Side-chain replacements in a nanobody against ribonuclease C2

The target is guanyl-specific ribonuclease C2 from Aspergillus clavatus.

Target sequence: DCDYTCGSHCYSASAVSDAQSAGYQLYSAGQSVGRSRYPHQYRNYEGFNFPVSGNYYEWPILSSGSTYNGGSPGADRVVFNDNDELAGLITHTGASGNGFVACSGW

Starting nanobody, numbered sequentially along its chain: QWQLVESGGGLVQAGGSLRLSCTASGFIFRLLFTGWYRQTAGNEREWVAWISSTGRTNYADSVKGRFTISRDNAKNTVYLQMNSLKPEDTAVYYCAAVRRNSDDDREEIYWGQGTPVTVSS

Modelled complex:
């Protein structure tokens, strides 16, 4: 049983929590990794109905289970707010253009 | 080089209507997220309405039910129909557009020059 699904990628709640923790730790320190400098603000131009408010930040979550450390970000993102609350998971998989669609489970 | 050109502002009595237009050039318009902000003197710009590249709309609570945002991709134009105008709606209205970079998800926001709207009581 997957707690979250992004395209064909299955994530447990603990995998999402670990990814969120890694991303928020960098956010709270004012730091980022990779050429694309994650985490960075996600402004929700898609208009997702996140269950938490605030400013949102996107951070890669990797289907391998490894913590993102500056390489290819893959298609999937964990989104958290400025109070370290999980907003949701979003993915480029199945989206048109450069857009995101919501992963299931949130 | 890009342009965002607003039009349709002016003076109107309370209860009246105006339609703002913003024509974009130098973009692939159908891929843009677009919307309207407004600003009164001495204050930060306030979000008013937003329309996604696929036509999904959102509105600030203060304008819900009175304002309607729409887009015409064939004319590269976004519109704000403002009905039941109140003196509190007096502001300079700015067109905004956002382009997301395919490589890194980074978003660039672009602003028009603004069109003033005055609602007299």
């Amino acid at each position: 049983d997957c707690d979250y699904t992004c395209g064909s990628h299955c994530y447990s709640a603990s995998a999402v929590s670990d990814a969120q923790s890694a991303g928020y730790q960098l956010y709270s320190a004012g730091q980022s990794v990779g050429r694309s400098r994650y985490p960075h603000q996600y402004r929700n131009y898609e208009g997702f109905n996140f269950p938490v408010s605030g400013n949102y930040y996107e951070w890669p979550i990797l289907s391998s289970g490894s913590t993102y450390n500056g390489g290819s970000p893959g298609a999937d993102r964990v989104v958290f707010n400025d109070n370290d609350e999980l907003a949701g998971l979003i993915t480029h998989t199945g989206a048109s253009g450069n857009g995101f669609v919501a992963c299931s489970g949130w | 080089q890009w342009q965002l050109v607003e039009s349709g502002g002016g003076l109107v009595q309370a209860g009246g209507s105006l339609r703002l237009s913003c024509t974009a050039s130098g973009f692939i318009f159908r891929l843009l997220f677009t919307g309207w902000y407004r600003q009164t003197a001495g204050n930060e710009r306030e979000w008013v309405a937003w329309i996604s590249s696929t036509g999904r709309t959102n509105y600030a609570d203060s304008v819900k039910g009175r304002f309607t945002i729409s887009r015409d991709n064939a004319k590269n134009t976004v519109y704000l129909q403002m009905n039941s105008l109140k003196p509190e709606d007096t502001a300079v209205y700015y067109c905004a557009a956002v382009r997301r970079n395919s490589d890194d998800d980074r978003e660039e926001i672009y602003w028009g020059q603004g069109t003033p709207v005055t609602v007299s009581s």

All structures and binding effects here are predictions from modelled interfaces, not measurements.

1. What does Ser102→Arg + Arg106→Ser do in the nanobody's CDR3 loop? The mutant ranks about level with the starting design, which remains the parent. Arg102 hydrogen-bonds to target Asn98, which serine only grazed. Ser106 gives up contact with target Arg37 and His40, including a hydrogen bond to the Arg37 backbone, but also removes a positive charge from beside that arginine. The gains and losses may cancel.

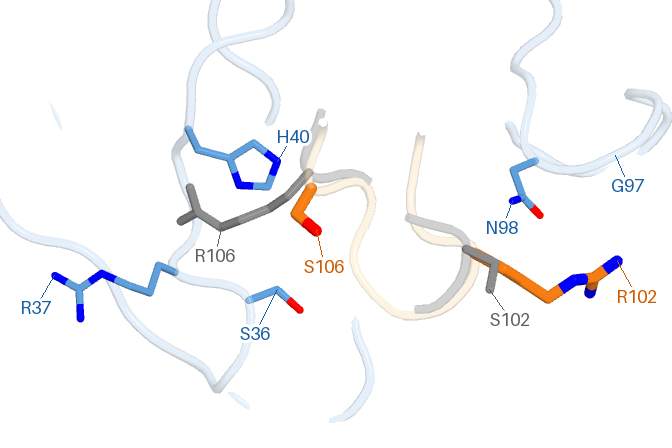
Arg106→Ser and Ser102→Arg, with old side chains in gray, new ones in orange, and target residues including Arg37, His40 and Asn98 in blue. Dashes in these pictures mark polar contacts in a single prediction; the text counts only contacts that most of the models share.

2. How does Ser53→Asn in CDR2 fare? It ranks higher and becomes the parent. Serine had no stable contact with the target, whereas asparagine just reaches target Ser96. The longer polar side chain may suit this loop, though so light a touch hardly explains the gain.

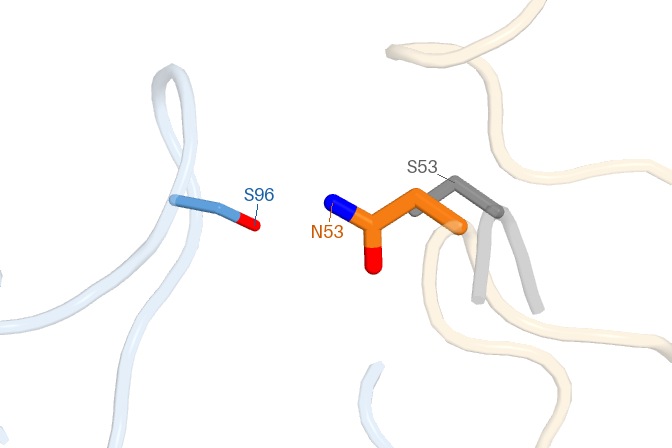
Ser53→Asn with target Ser96.

3. What follows from Phe33→Val + Asn58→Arg + Ser102→Arg, a replacement in each CDR? By the model, this mutant is far less likely to bind, and the parent stays. It cannot be placed reliably, so its contacts are unknown. In the parent, Phe33 lies against target Tyr45 and Glu46, while the other two residues only brush the surface. Losing the aromatic ring is a plausible cause, but it is not tested alone.

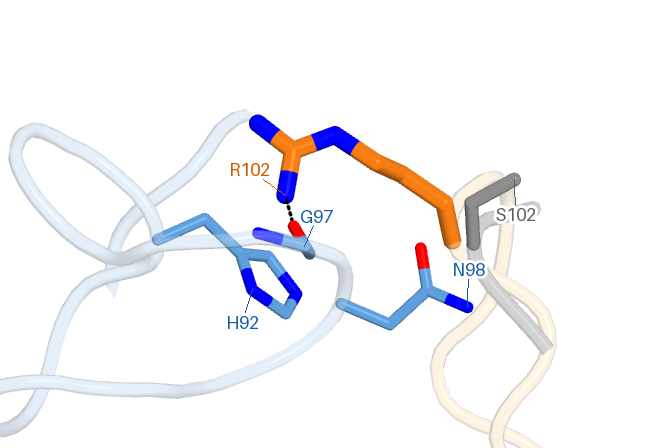
Ser102→Arg with target His92, Gly97 and Asn98.

4. Where does Asp104→Tyr + Asp105→Tyr in CDR3 rank? Far below the parent, with no dependable binding geometry. Asp104 rested against target Ser36 and bonded through its backbone to target Tyr38 and His40. Asp105 formed a salt bridge with target Arg77 and hydrogen bonds with target Tyr38 and His92. Bulky, neutral rings probably cannot reproduce this compact polar network.

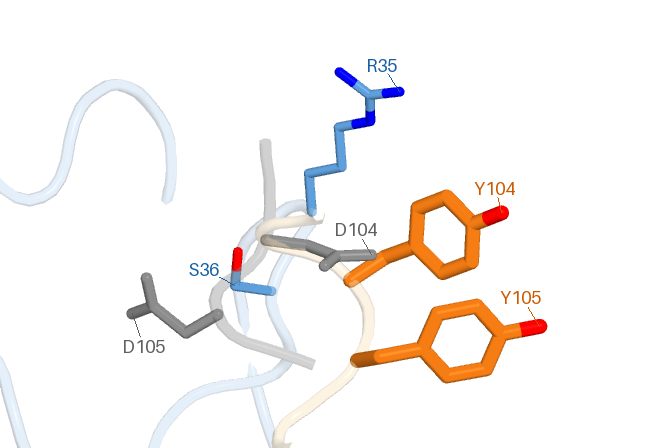
Asp104→Tyr and Asp105→Tyr with target Arg35 and Ser36, the old binder overlaid on the new pose.

5. What is the effect of Leu31→Ser + Thr34→Leu + Ser102→Pro? The mutant comes out slightly behind in the prediction and is set aside. Leu31 in CDR1 sat against target Gly97, whereas serine only skims that residue and neighbouring Asn98. Pro102 settles against target Asn98, and binder position 34 makes no lasting contact in either form. The small cost may reflect the loss of leucine's nonpolar surface.

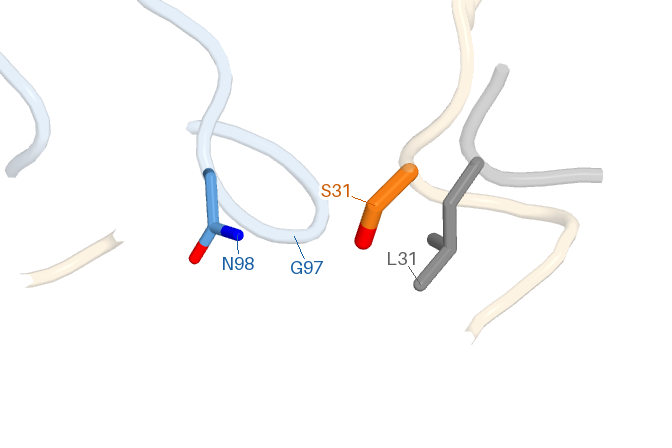
Leu31→Ser with target Gly97 and Asn98.

6. How does Leu31→Ser + Asn53→Thr + Ser102→Arg compare? It ranks lower, so the parent stands. Binder positions 31 and 53 lose touch with target Gly97 and Ser96, respectively, and the binder's Arg56 loses its hydrogen bond to the backbone of target Glu46. Arg102 gains a hydrogen bond to target Asn98, apparently too little to compensate.

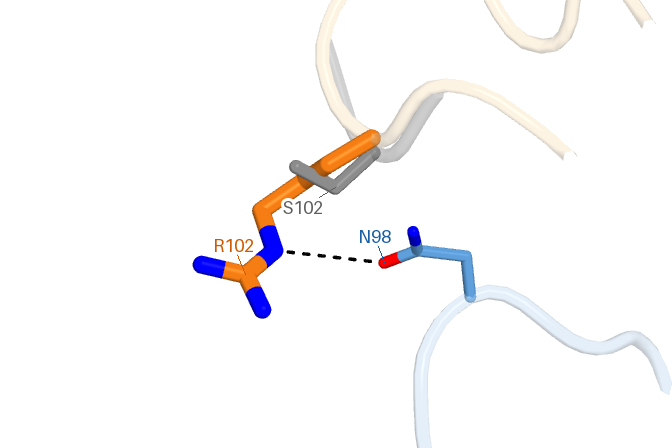
Ser102→Arg with target Asn98.

7. What does Ser102→Arg do by itself? The ranking is essentially unchanged, and the replacement is not kept. Arginine lies against target His92 and Asn98 and hydrogen-bonds to the backbone of target Gly97, while binder Glu107 gains a salt bridge to target Arg43. The added contacts bring no predicted benefit, perhaps because immobilizing a long, well-hydrated side chain has its own cost. Arg102 is therefore an unlikely cause of the declines in mutants 3 and 6.

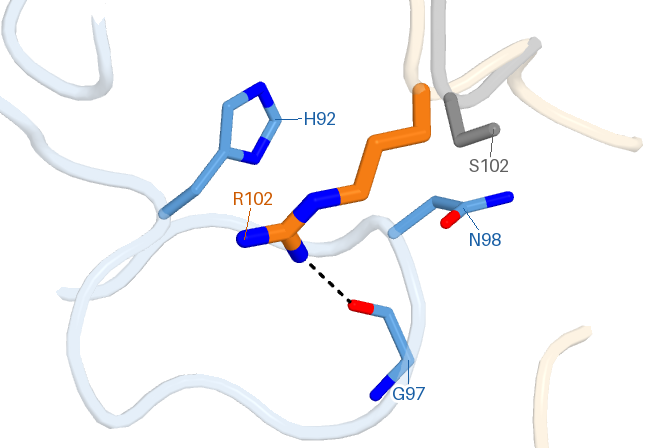
Ser102→Arg with target His92, Gly97 and Asn98.

8. What happens with Asn58→Arg + Ser102→Gly? This pair comes out ahead in the prediction and is carried forward. Asn58 in CDR2 only grazed target Gly47, but arginine lies against it and hydrogen-bonds to target Asn49 and the backbone of target Gly47 and Phe48. Gly102, like serine, just brushes target Asn98. Arginine's reach and its affinity for backbone carbonyls offer the likelier explanation of the predicted gain, although glycine's flexibility could contribute. Since Arg58 is tolerated here, suspicion for mutant 3 falls more heavily on Phe33→Val.

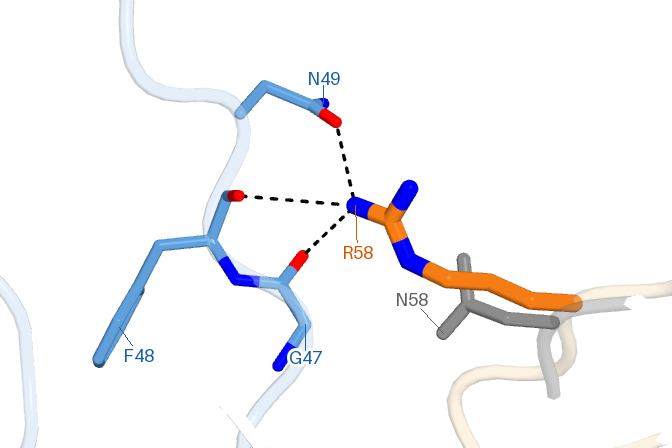
Asn58→Arg with target Gly47, Phe48 and Asn49.

9. How does the model judge Trp50→Met + Asp105→Tyr? It finds the mutant far less likely to bind and gives it no reliable placement, so the parent stays. Trp50 in CDR2 lay against target Tyr45 and hydrogen-bonded to its backbone, and methionine has neither a ring nor a side-chain donor. Tyr105 again removes the charge that paired with target Arg77. Either loss could matter.

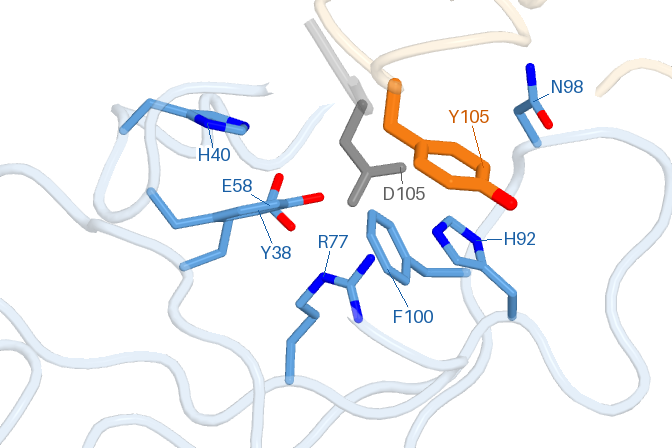
Asp105→Tyr with target residues including Tyr38, Glu58, Arg77 and His92.

10. What comes of Trp50→Leu + Arg100→Glu + Asp105→Tyr? The mutant ranks far lower than the parent, and its position on the target is uncertain. Arg100 in CDR3 formed a salt bridge with target Glu46, hydrogen-bonded to target Asn98 and leaned on target Phe100. Glutamate would be expected to repel that acidic partner. With Trp50 and Asp105 also gone, however, the blame cannot be apportioned.

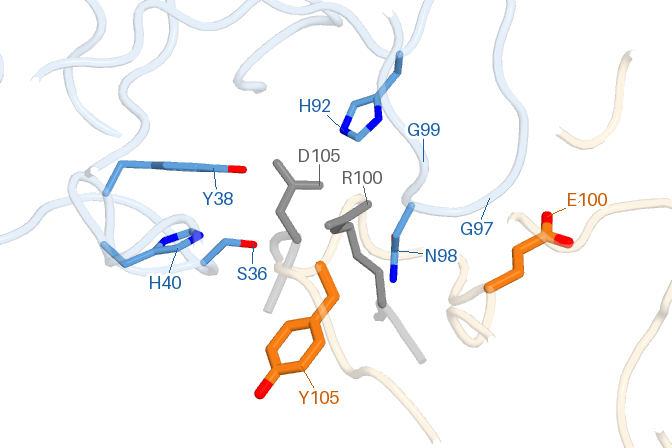
Asp105→Tyr and Arg100→Glu with target residues including Tyr38, His40, His92 and Asn98.

11. Where does Trp50→Arg + Asn53→Thr land? It comes out behind in the prediction and is dropped. Arg50 still lies along target Tyr45 but lacks tryptophan's hydrogen bond to that residue's backbone. Thr53 has no steady contact with target Ser96, and binder Leu31 loses its hold on the same serine. Both replacements remove something, so either could account for the decline.

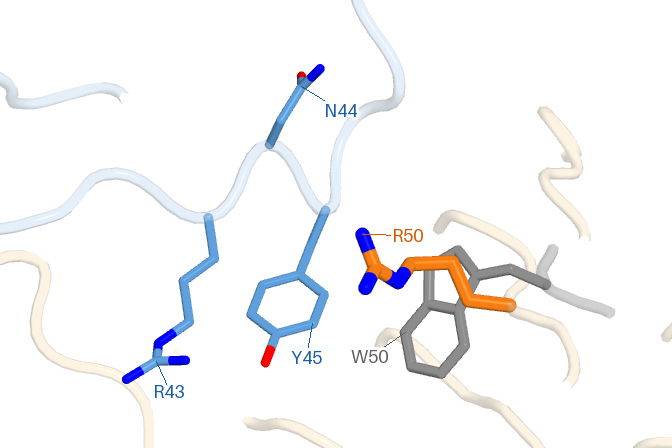
Trp50→Arg with target Arg43, Asn44 and Tyr45.

12. What does Phe33→Gly + Arg58→Asn + Arg106→Pro bring? A far lower rank, with no trustworthy complex to inspect and no change of parent. Glycine removes the ring that met target Tyr45 and Glu46, and Asn58 lacks the reach with which arginine bonded to target Gly47, Phe48 and Asn49. Proline replaces a side chain that touched target His40 and may also constrain CDR3. The result fits an important role for Phe33 without proving it.

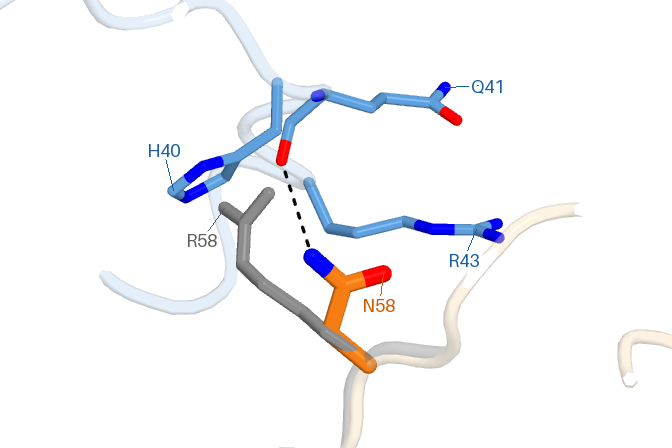
Arg58→Asn with target His40, Gln41 and Arg43, the old binder overlaid on the new pose.

13. How does Thr34→Leu + Asp103→Glu + Arg106→Gln fare? It ranks slightly higher and becomes the parent. The backbone of binder residue 103 now hydrogen-bonds to target Tyr38 and Arg77 instead of Ser36. Gln106 gives up arginine's contact with target His40, and Leu34, like threonine, has no regular partner on the target. CDR3 may sit a little better, but no single replacement can take the credit.

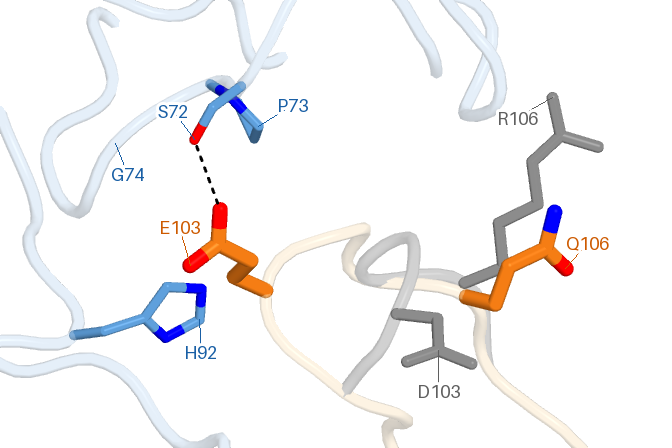
Asp103→Glu and Arg106→Gln with target Ser72, Pro73, Gly74 and His92, the old binder overlaid on the new pose.

14. What does Asn53→Thr do alone? By the model it makes binding less likely, so Asn53 stays. Asparagine lightly touched target Glu46, Ser96 and Gly99, and threonine keeps none of these contacts. Binder Leu31 also slips from target Ser96 and Gly97, and binder Arg56 from target Gly47. Asn53 may help seat its neighbours in a way that shorter serine and threonine cannot, which could partly explain mutants 6 and 11.

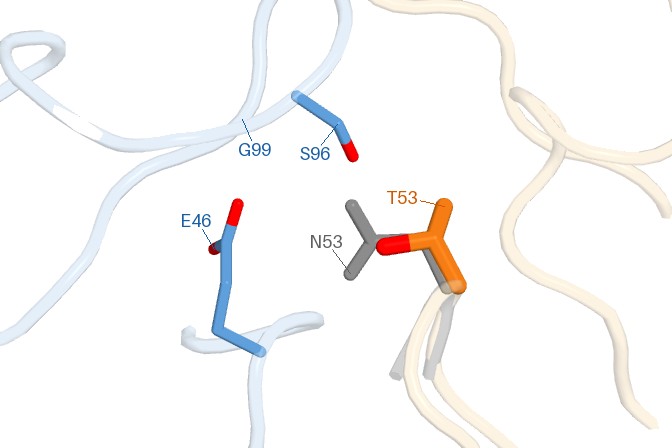
Asn53→Thr with target Glu46, Ser96 and Gly99.

15. How does Arg58→Asn + Asn101→Ile + Glu107→Asp compare? It falls far behind the parent in the prediction. Asn58 loses arginine's hydrogen bonds to the backbone of target Gly47 and Phe48. Binder Arg56 shifts its hydrogen bonding from target Glu46 to Gly47 and Asn49, and binder Arg100 loses its bond to the backbone of target Asn98. Ile101 still grazes target Asn98 and Asp107 still meets target Tyr45, so position 58 is the leading suspect, though it is not isolated.

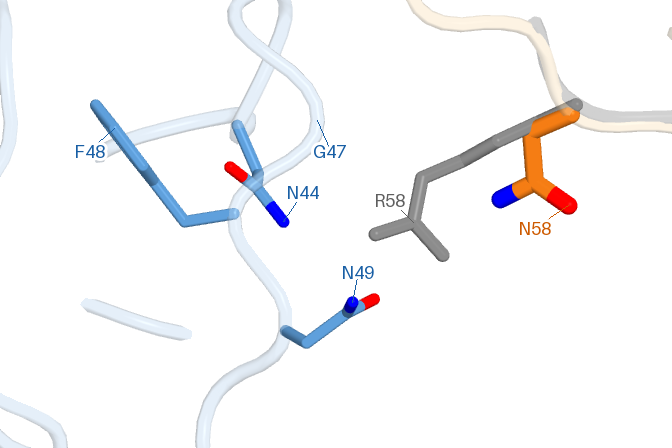
Arg58→Asn with target Asn44, Gly47, Phe48 and Asn49.

16. What results from Asn101→Ala + Asp104→Ser + Asp105→Ser? The mutant ranks far below the parent and finds no convincing position on the target. Asn101 only brushed target Asn98, and Asp104 hydrogen-bonded to target Ser36 and Tyr38 through its backbone, which serine retains. Asp105 needed its carboxylate for the salt bridge to target Arg77. Small serines fare poorly just as large tyrosines did, suggesting that lost charge matters beyond any crowding.

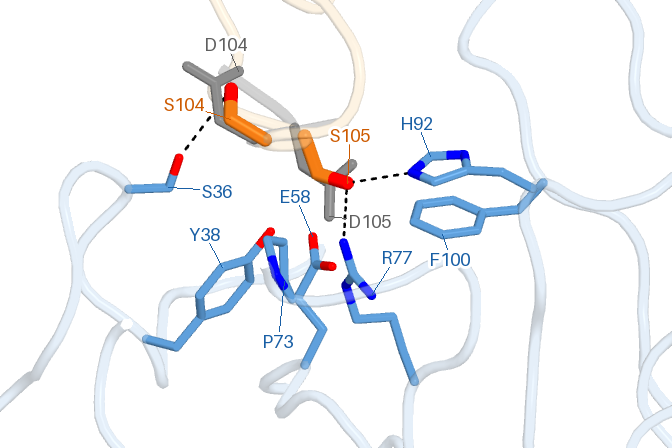
Asp104→Ser and Asp105→Ser with target residues including Ser36, Tyr38, Arg77 and His92.

17. What is the effect of Arg100→Asn on its own? The model rates the mutant far less likely to bind and cannot place it with confidence, so Arg100 is retained. Arginine paired with target Glu46 while hydrogen-bonding to target Asn98 and resting against target Phe100. Short, neutral asparagine presumably cannot span these two target loops or supply the salt bridge.

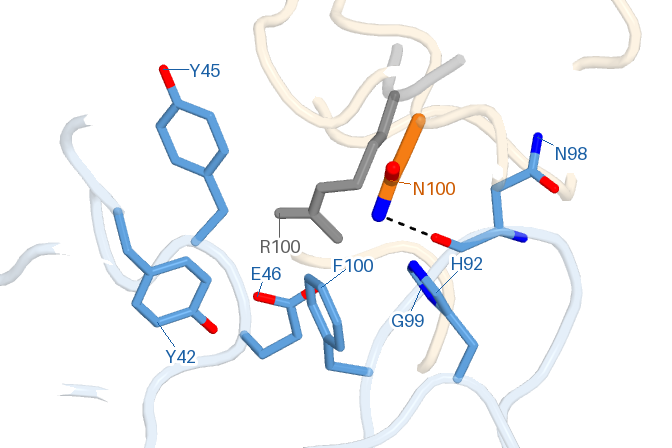
Arg100→Asn with target residues including Glu46, Asn98 and Phe100.

18. Where does Asp105→Met rank? Far lower, without a reliable bound arrangement, and the parent is kept. Methionine offers neither the charge for target Arg77 nor good hydrogen-bond acceptors for target Tyr38 and His92. The site seems to favor a carboxylate even with acidic target Glu58 close by. Losing Asp105 could thus be enough to explain mutants 4, 9, 10 and 16.

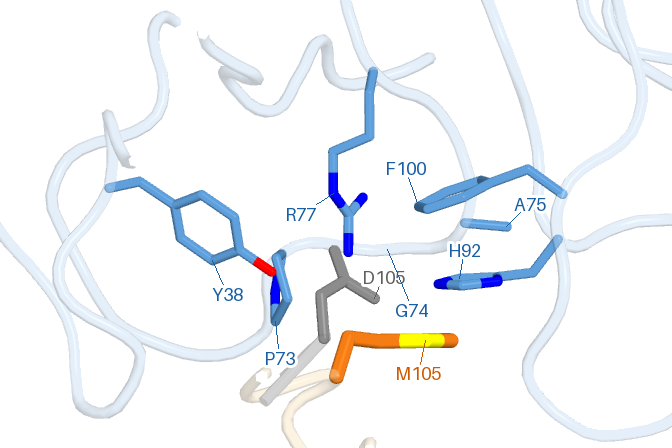
Asp105→Met with target residues including Tyr38, Arg77, His92 and Phe100.

The best design overall is mutant 13, which carries Thr34→Leu + Ser53→Asn + Asn58→Arg + Ser102→Gly + Asp103→Glu + Arg106→Gln. It ranks far higher than the start, and its interface is predicted with moderate confidence.

Its sequence: QWQLVESGGGLVQAGGSLRLSCTASGFIFRLLFLGWYRQTAGNEREWVAWISNTGRTRYADSVKGRFTISRDNAKNTVYLQMNSLKPEDTAVYYCAAVRRNGEDDQEEIYWGQGTPVTVSS

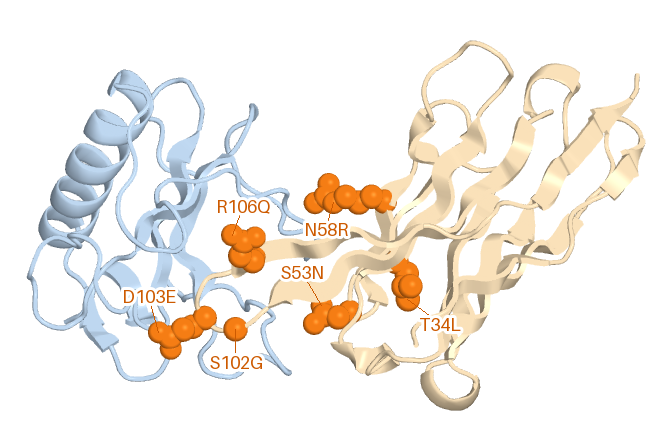
The whole final complex, with the target in pale blue, the binder in pale orange and the side chains that differ from the start as orange spheres.

For this target, the predictions most clearly favor two charged anchors in the binder's CDR3. Position 100 calls for a long, positive arginine reaching target Glu46, Asn98 and Phe100. Position 105 calls for a compact, negative aspartate facing target Tyr38, Arg77 and His92. A single neutral replacement at either position brings a large predicted loss.

Along the target loop from Tyr45 to Asn49, the predictions favor aromatic side chains at binder positions 33 and 50 and an arginine at 58 that bonds to the target backbone alongside binder Arg56, though this evidence comes from combined replacements. Near target Ser96 and Gly97, they prefer asparagine to serine or threonine at binder position 53 and, less certainly, leucine to serine at 31.

Binder positions 34, 102 and 106 appear more tolerant, and extra contacts from Arg102 earn no higher rank. The changes to avoid, by these predictions, are removing the charge from either anchor, stripping the rings that meet target Tyr45, and shortening the binder's side chains at 53 and 58.